A binder for this site on the carrier domain-containing protein from Actinomycetes faced a mixed chemical problem. The largely helical surface placed nonpolar side chains, which favor burial, beside polar and acidic ones, which are costly to take out of water. A nanobody had to accommodate both.

Target sequence: MKVSTQDQVAAVWRELLEVDTVAVDEDFFELGGHSMLAVQVLYRLTELTGVELELEDFFELGTVAEVAAELDRLRAGRPAAEPVFEGEL

Starting nanobody: DVQLVESGGGLVQAGGSLRLSCAASGFTISEDLMNWGRQAPGKGREWVSGIAGSFGVTAYASSVKGRFTISRDNAKNTLYLQMNNLKPEDTALYYCARHDLSDGLRFSEELIHWGQGTQVTVSS

Predicted structure:
């Protein structure tokens, strides 16, 4: 059974913010997060996902849903081969 | 040695403005996560704002968003906090803090350095 990126991010939020539940659209900093805790979050997410998200991007994203979507985008882009175009007229 | 020296605190009327400075030495502020925090009497530390990355991307606590602006002058190795529309609730000891990111995103208490703080008092 595969754990979604969003579930992984939410679990990290709950652990580090010490809360029982997190809405996926709640802002990390409004939940009582801070920049130094954001560094811990990103360290944990890199361990869990193998993908490094920049701290600057985390500041702009801010929510479980947005962070998960960006991690998924980065993950999909890492192994990408060059597109092969096969067109005929 | 890493040093962080805050200045610019003082007494100000509600609705007023104040600009805090944090002079940094022993490291390059543009390479790290830089923060402002505050501690009101009888309360724990509260994070206020942070700035990171080569483009200086910022984040703010909800209580100060829209009123406070974090910035830095990399040539002077100095961090700033512009505080506008000050309220009595903003009364606190304000301090800057550095999180060393030179070896990537890692957390350890030895990577965090604190200034001594500068007092801001907002009268009604």
């Amino acid at each position: 059974m595969k754990v979604s990126t969003q579930d992984q991010v939410a679990a990290v939020w709950r652990e580090l913010l010490e809360v029982d539940t997190v809405a996926v659209d709640e802002d990390f900093f409004e939940l009582g997060g801070h920049s130094m805790l954001a560094v811990q979050v990103l360290y944990r997410l890199t361990e869990l996902t193998g993908v490094e998200l920049e701290l600057e991007d985390f500041f702009e994203l801010g929510t479980v849903a947005e962070v998960a979507a960006e991690l998924d985008r980065l993950r999909a882009g890492r192994p990408a081969a060059e597109p092969v175009f096969e067109g005929e007229l | 040695d890493v040093q962080l020296v805050e200045s610019g605190g003082g007494l100000v009327q509600a609705g007023g403005s104040l600009r805090l400075s944090c002079a940094a030495s022993g490291f390059t502020i543009s390479e790290d996560l830089m923060n402002w925090g505050r501690q009101a009497p009888g309360k724990g530390r509260e994070w206020v704002s942070g700035i990171a990355g080569s483009f200086g991307v910022t984040a703010y606590a909800s209580s100060v968003k829209g009123r406070f602006t974090i910035s830095r002058d990399n040539a002077k190795n100095t961090l700033y906090l512009q505080m506008n529309n000050l309220k009595p609730e903003d009364t606190a000891l304000y301090y800057c803090a550095r999180h060393d990111l030179s070896d990537g995103l890692r957390f350890s208490e030895e990577l965090i350095h604190w200034g001594q703080g500068t007092q801001v008092t907002v009268s009604s």

All structures and outcomes here were model predictions, and experiments might show different effects on binding. Each trial altered the working design, meaning the best variant so far. Residues were numbered sequentially along each chain, without an antibody numbering scheme, and CDR1 to CDR3 denote the nanobody's binding loops.

## Trial 1: Positions 57 and 112

The binder received two replacements, Val57 to Tyr in CDR2 and Ile112 to Leu in CDR3. Val57 had rested against target Glu56, Phe59 and Glu60, and Ile112 against target Met36. The variant ranked lower than the start and was set aside. It could not be placed reliably on the target. Tyrosine may have been too bulky, but neither replacement was tested alone.

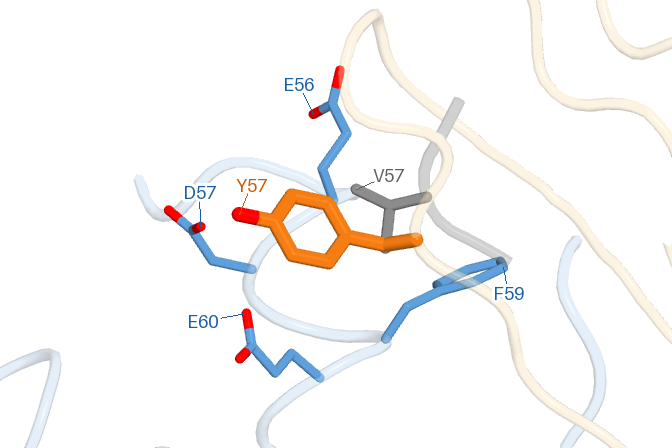
Val57 to Tyr, with the old side chain in gray, the new one in orange, and target Glu56, Asp57, Phe59 and Glu60 in blue. The close-ups each come from a single predicted structure, whose polar contacts are dashed; the text counts only contacts that most of the models share.

## Trial 2: Position 101

Leu101 to Val shortened a CDR3 side chain that had only grazed target Leu55. Predicted binding was essentially unchanged, so leucine stayed. Valine made no lasting contact, although binder Ser54 gained a backbone hydrogen bond to target Glu56 and binder Leu105 reached target Leu55. The extra reach of Leu101 apparently mattered little.

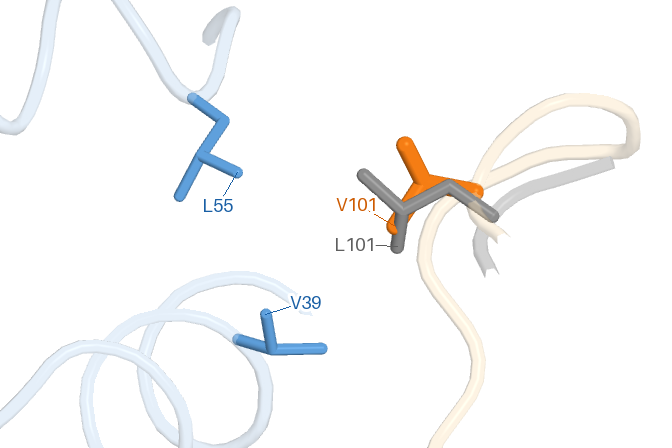
Leu101 to Val, shown with target Val39 and Leu55.

## Trial 3: Position 105

Leu105 to Gly removed a CDR3 side chain that had lain against target Val39 and Leu42. The variant ranked about level with the working design and was not adopted. Glycine merely brushed Val39. Leucine's packing therefore seemed to bring little net benefit, a reminder that a visible contact need not be an important one.

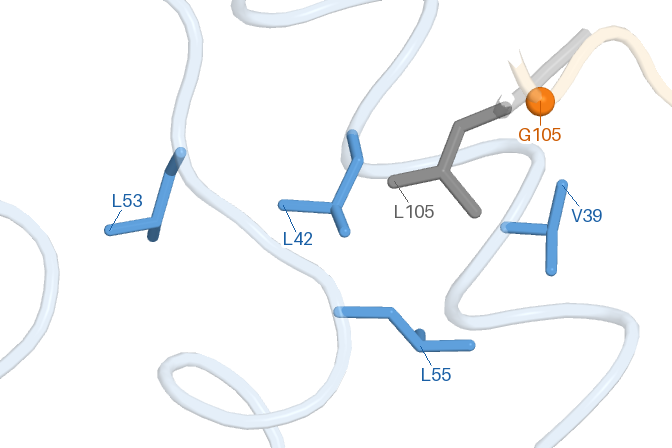
Leu105 to Gly, with target Val39, Leu42, Leu53 and Leu55.

## Trial 4: Positions 59 and 107

Ala59 to Trp in CDR2 was paired with Phe107 to Asn in CDR3. The alanine had sat against target Phe29 and Phe59, and the binder's phenylalanine against target Gln40. This was a poorer predicted binder, with no dependable bound arrangement, and it was dropped. Tryptophan may have crowded the target's rings, or asparagine may have given up useful nonpolar surface.

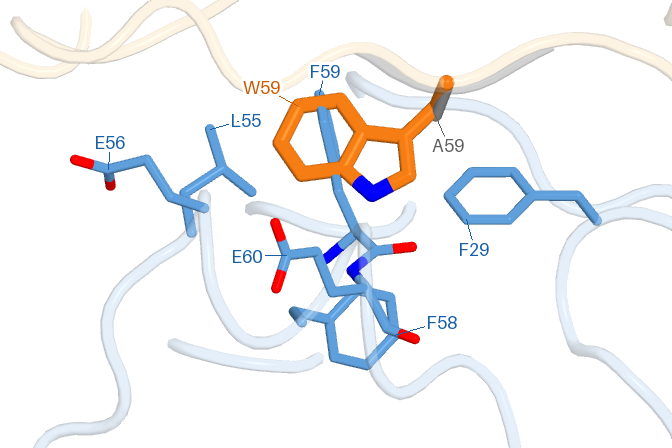
Ala59 to Trp, overlaid on the working design's pose near target Phe29, Phe58 and Phe59.

## Trial 5: Position 33

Leu33 to Asp put a carboxylate in CDR1, where leucine had touched target Ser35, Leu55 and Phe59. The replacement was expected to reduce affinity and was not kept. The binding geometry became uncertain. A likely reason was the cost of stripping water from a charge among largely nonpolar neighbors, with no opposite charge to compensate.

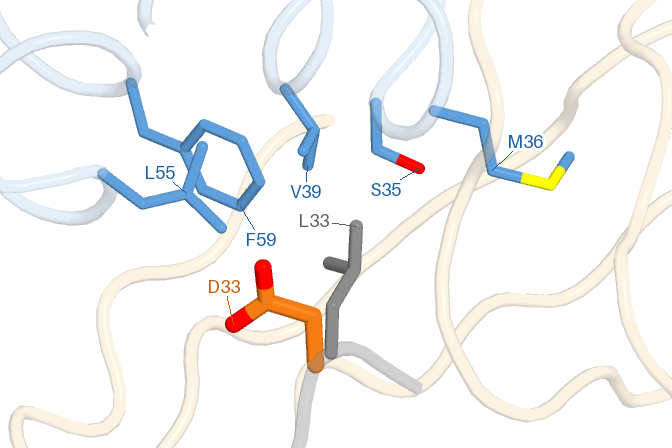
Leu33 to Asp, superimposed on the earlier pose beside target Ser35, Leu55 and Phe59.

## Trial 6: Positions 105 and 107

Leu105 to Ile and Phe107 to Leu both altered CDR3. Leu105 had contacted target Val39 and Leu42, while Phe107 had met target Gln40. The pair ranked lower and was discarded, with no trustworthy model of its contacts. Since glycine had been tolerated at 105, simple loss of packing there seemed an unlikely cause. Isoleucine's branching near the backbone, or leucine's shape at 107, may have fitted poorly.

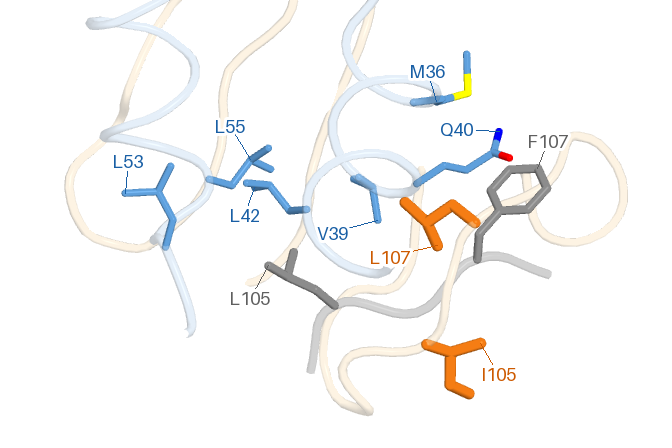
Leu105 to Ile and Phe107 to Leu, laid over the earlier pose with target Met36, Val39, Gln40 and Leu42.

## Trial 7: Position 50

Gly50 to Tyr added a ring at a CDR2 position that had made only glancing contact with target Phe59. The result was a poorer predicted binder, and glycine was retained. No clear binding mode emerged. Sparse contact at a glycine does not imply free space, and tyrosine probably needed more room than was available.

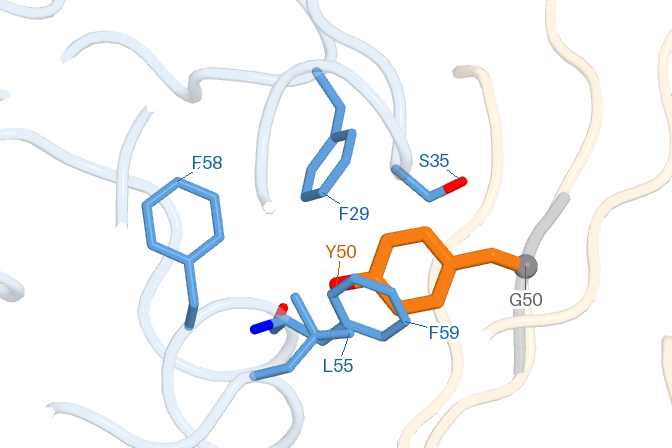
Gly50 to Tyr, overlaid on the earlier pose with target Phe29, Ser35 and Phe59.

## Trial 8: Positions 57 and 106

Val57 to Ile in CDR2 came with Arg106 to Gly in CDR3. Valine had fitted against target Glu56, Phe59 and Glu60, whereas arginine had just skimmed target Val39 and Tyr43. Together they were expected to reduce affinity, and neither was carried forward. The complex was too uncertain to read. Crowding at 57 and a more flexible CDR3 were both plausible, as was the loss of positive charge near an acidic target.

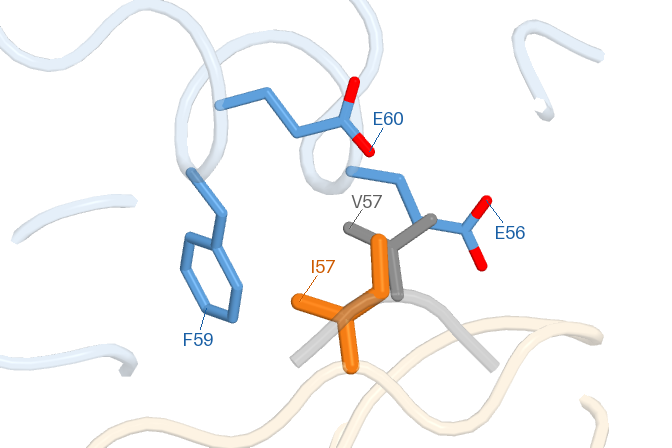
Val57 to Ile, beside target Glu56, Phe59 and Glu60.

## Trial 9: Position 101

Leu101 to Asp returned to the CDR3 residue at the fringe of target Leu55. This variant ranked lower and was rejected. It had no well-defined placement. Because valine had been tolerated without any stable target contact, aspartate's charge or its effect on loop shape seemed a likelier cause than lost packing.

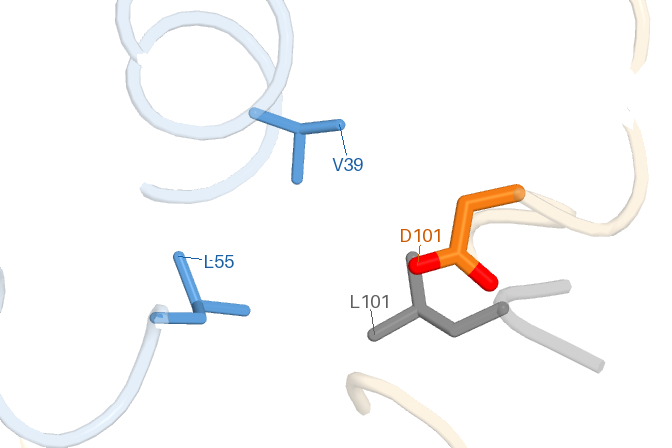
Leu101 to Asp, superimposed on the earlier pose with target Val39 and Leu55.

## Trial 10: Position 112

Ile112 to Trp enlarged a CDR3 residue that had leaned on target Met36. It gave a poorer predicted binder, leaving the start as the working design. New contacts could not be assigned with confidence. Both side chains were hydrophobic, so the broad, rigid indole may simply have been a poor shape for this space.

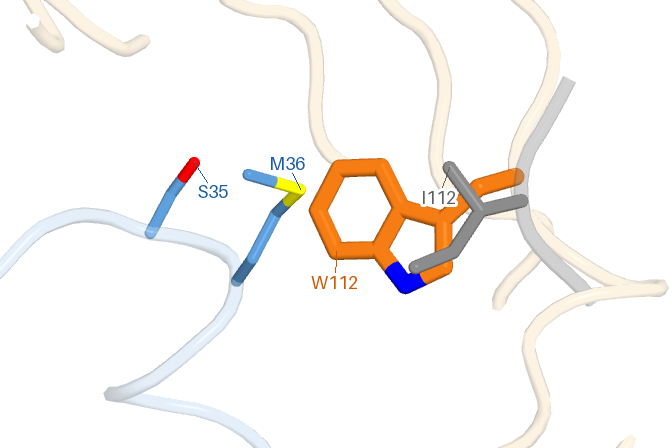
Ile112 to Trp, near target Ser35 and Met36.

## Trial 11: Position 53

Gly53 to Arg introduced a positive charge in CDR2, where glycine had lightly touched target Glu56. The ranking hardly moved, and the replacement was not taken up. Arginine formed a salt bridge and a backbone hydrogen bond with Glu56. Binder Ser54 also made a backbone hydrogen bond to that residue, and binder Ala52 settled against target Glu56 and Phe59, while binder Leu105 lost target Val39. The costs of desolvating and ordering arginine may have offset the gains.

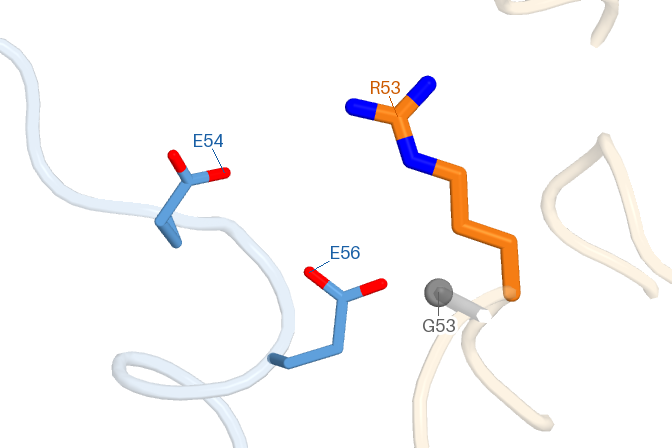
Gly53 to Arg, with target Glu54 and Glu56.

## Trial 12: Position 55

Phe55 to Arg changed a CDR2 residue that had no persistent contact with the target. The replacement was expected to enhance affinity, and it entered the working design. Arginine lay along target Glu56 and formed salt bridges with target Asp57 and Glu60. Elsewhere, binder Ala52 gained contact with target Phe59, and framework Trp114 of the binder lost target Met36. A long, positively charged side chain probably suited this spot because it could engage a cluster of carboxylates that phenylalanine had left unused.

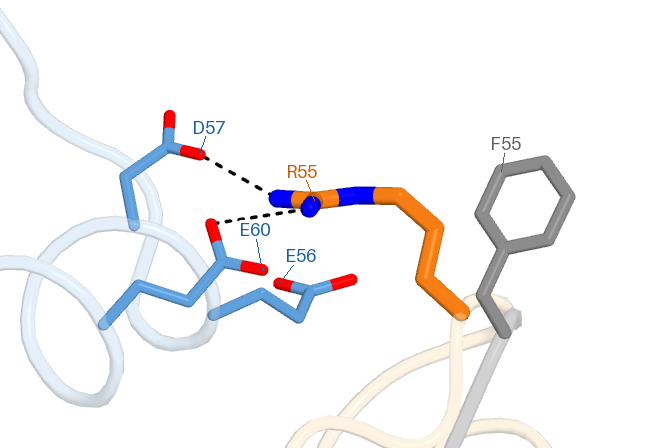
Phe55 to Arg, with target Glu56, Asp57 and Glu60.

## Trial 13: Positions 33 and 54

Leu33 to Ile in CDR1 was combined with Ser54 to Gly in CDR2. Leucine had contacted target Ser35, Leu55 and Phe59, and serine had made a backbone hydrogen bond to target Glu56. The variant ranked lower than the Arg55 working design and was dropped. Gly54 kept the hydrogen bond, but Ile33 no longer reached Phe59. Binder Trp47, in the framework, lost its packing and hydrogen bond with target Ser35, although binder His99 gained target Met36. Altered branching at 33 may have disturbed this region, but extra flexibility from glycine could not be excluded.

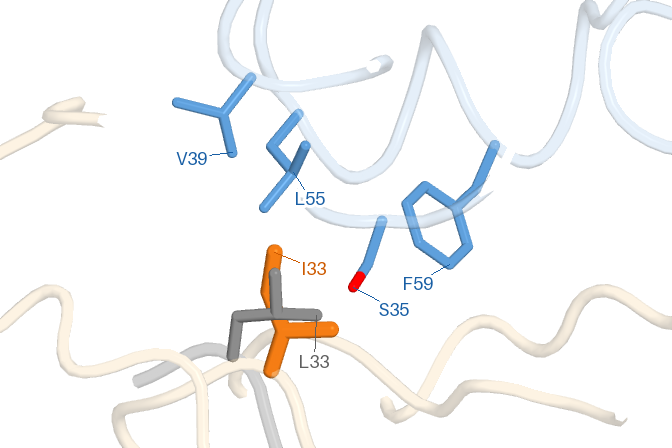
Leu33 to Ile, among target Ser35, Val39, Leu55 and Phe59.

## Trial 14: Position 107

Phe107 to Met exchanged a CDR3 ring, by then touching target Met36 and Gln40, for a flexible chain. Expected affinity was about the same, and phenylalanine remained. Methionine kept only the Gln40 contact, suggesting that an aromatic ring was not essential here.

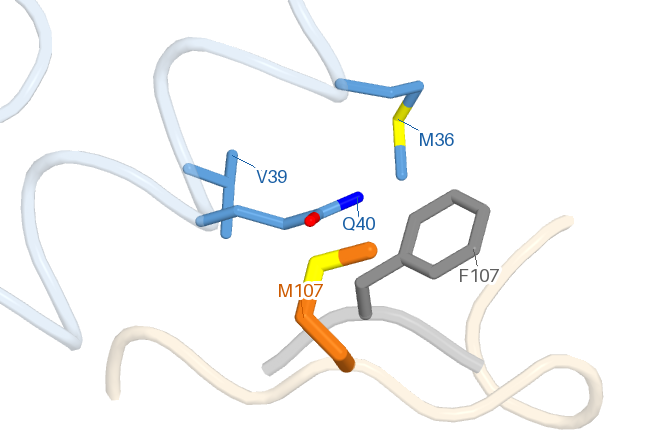
Phe107 to Met, beside target Met36, Val39 and Gln40.

## Trial 15: Position 99

His99 to Leu replaced a polar CDR3 ring that had rested on target Val39. This was a better predicted binder, so Leu99 joined Arg55 in the working design. Leucine kept the Val39 contact, and binder Leu105 gained one with target Leu55. The likely advantage was a closer chemical match: valine's side chain offered no hydrogen bonds to histidine's nitrogens, whereas leucine could be buried without needing any.

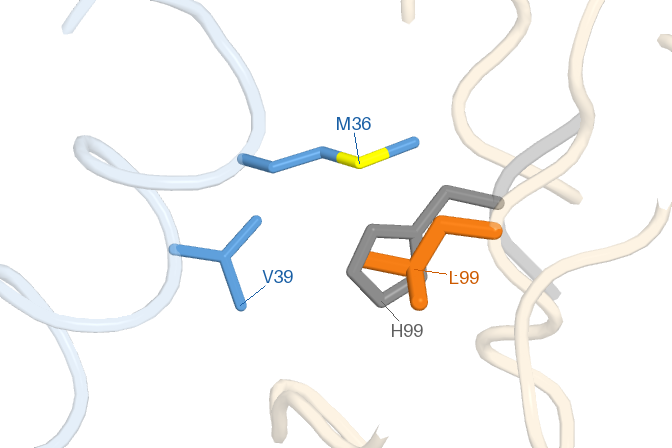
His99 to Leu, with target Met36 and Val39.

## Trial 16: Positions 55 and 105

Arg55 to Gln in CDR2 accompanied Leu105 to Ile in CDR3. Arginine had formed salt bridges with target Glu56, Asp57 and Glu60, along with packing and a backbone hydrogen bond at Glu56. Leucine had touched target Val39, Leu42 and Leu55. The combination was expected to reduce affinity and was not retained. Glutamine preserved only the backbone bond, and isoleucine lost Leu55. The missing salt bridges were a plausible cause, though the two effects could not be separated.

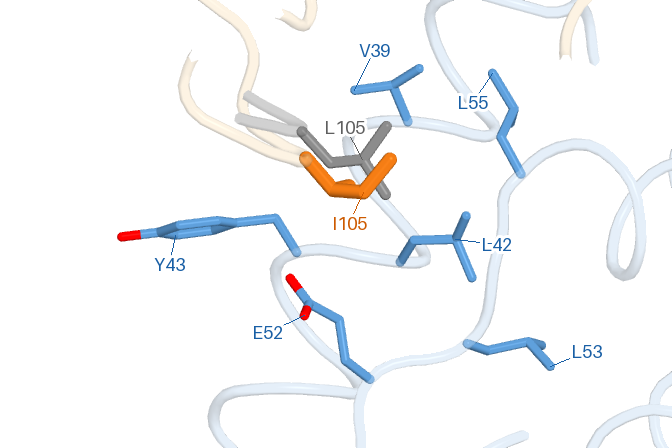
Leu105 to Ile, with target Val39, Leu42, Tyr43 and Leu55.

## Trial 17: Positions 52 and 105

Ala52 to Val in CDR2 and Leu105 to Tyr in CDR3 enlarged two side chains that had both touched target Leu55. Leu105 had also met target Val39 and Leu42. The variant ranked higher, and both replacements were carried forward.

Val52 contacted target Leu55, Glu56 and Phe59. Tyr105 left Val39 and lay against target Leu42, Glu54 and Leu55, hydrogen bonding to Glu54 and to the backbone of Leu55. Binder Lys65, in the framework, also gained a salt bridge with target Glu30. Valine may have filled spare room, while tyrosine's ring and hydroxyl may have suited a boundary between nonpolar and polar surface. Neither could be credited alone.

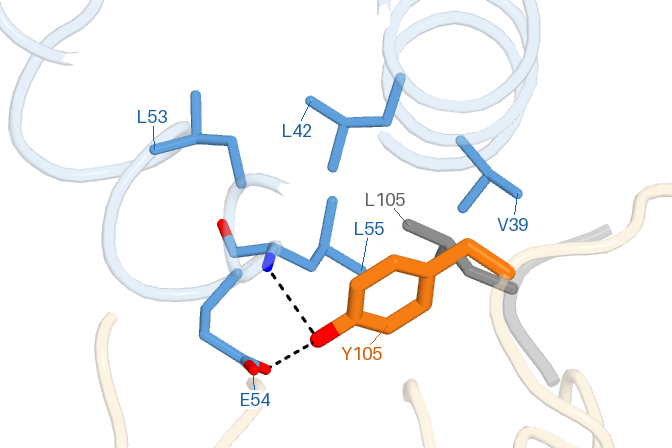
Leu105 to Tyr, with target Val39, Leu42, Glu54 and Leu55.

## Trial 18: Position 55

Arg55 to Ser shortened the CDR2 side chain that had lain on target Glu56 and paired with the charges of Glu56, Asp57 and Glu60. The result was a far poorer predicted binder, so arginine stayed. Serine still touched Glu56 but made no salt bridges. The backbone bond from binder Ser54 to target Glu56 also disappeared, as did the bridge from binder Lys65 to target Glu30. This single replacement strengthened the inference that charge pairing underlay arginine's advantage.

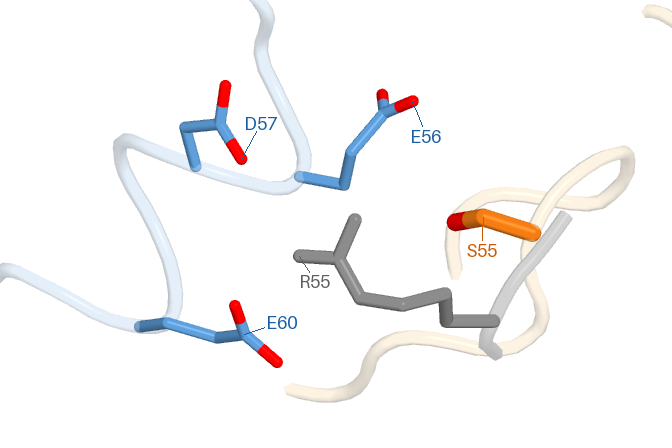
Arg55 to Ser, with target Glu56, Asp57 and Glu60.

## Trial 19: Position 54

Ser54 to Asn altered a CDR2 residue that had made a backbone hydrogen bond to target Glu56. The variant ranked about the same, and the working design stood. Asparagine retained only faint contact with Glu56, so that hydrogen bond appeared to be dispensable.

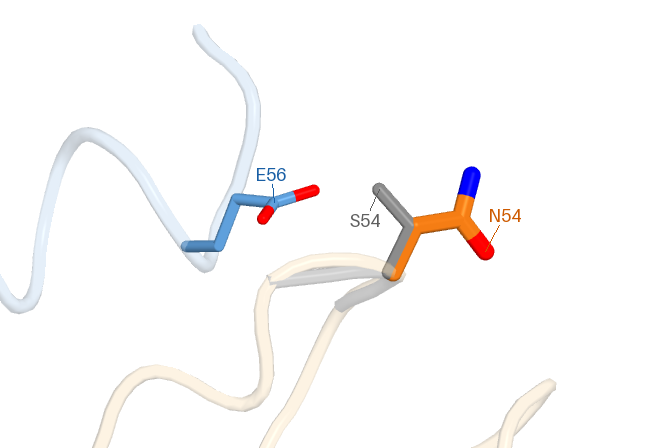
Ser54 to Asn, beside target Glu56.

## What the predictions favored

The best design overall came from trial 17 and was a far better predicted binder than the start, with a confidently modelled interface. It carried Ala52 to Val, Phe55 to Arg, His99 to Leu and Leu105 to Tyr.

Final nanobody: DVQLVESGGGLVQAGGSLRLSCAASGFTISEDLMNWGRQAPGKGREWVSGIVGSRGVTAYASSVKGRFTISRDNAKNTLYLQMNNLKPEDTALYYCARLDLSDGYRFSEELIHWGQGTQVTVSS

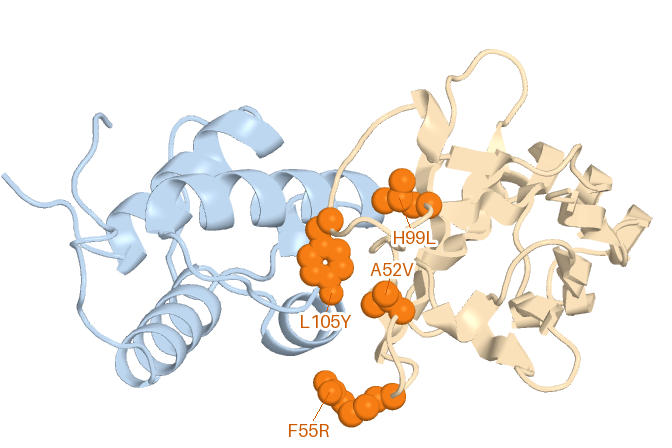
The whole final complex, with the target in pale blue, the binder in pale orange, and side chains that differ from the start as orange spheres.

The clearest predicted preference was for arginine at binder position 55, facing target Glu56, Asp57 and Glu60. Placement mattered, since arginine at 53 brought no clear gain. Against the target's nonpolar surface, the predictions favored leucine at binder position 99, beside target Met36 and Val39, and retention of binder Leu33, beside target Ser35 and Leu55. Binder Val52 and Tyr105 were favored as a pair around target Leu55, combining compact packing with a ring able to hydrogen bond.

Binder Asn35 and Trp47 hydrogen bonded to target Ser35, and binder Lys65 paired with target Glu30, but none was varied, so their importance remained untested. Small nonpolar residues at binder positions 57 and 59 covered target Phe59, while binder Phe107 and Ile112 covered target Met36. Methionine served about as well at 107.

The predictions argued against aspartate at binder positions 33 and 101, large aromatic residues at 50 and 112, and loss of the charge at 55. Extra bulk at 57 and 59 and isoleucine at 33 or 105 were also suspect, though only on the evidence of paired replacements. Overall, the favored binder set closely fitted nonpolar side chains against the target's hydrophobic patch and a long, positive side chain against its acidic cluster.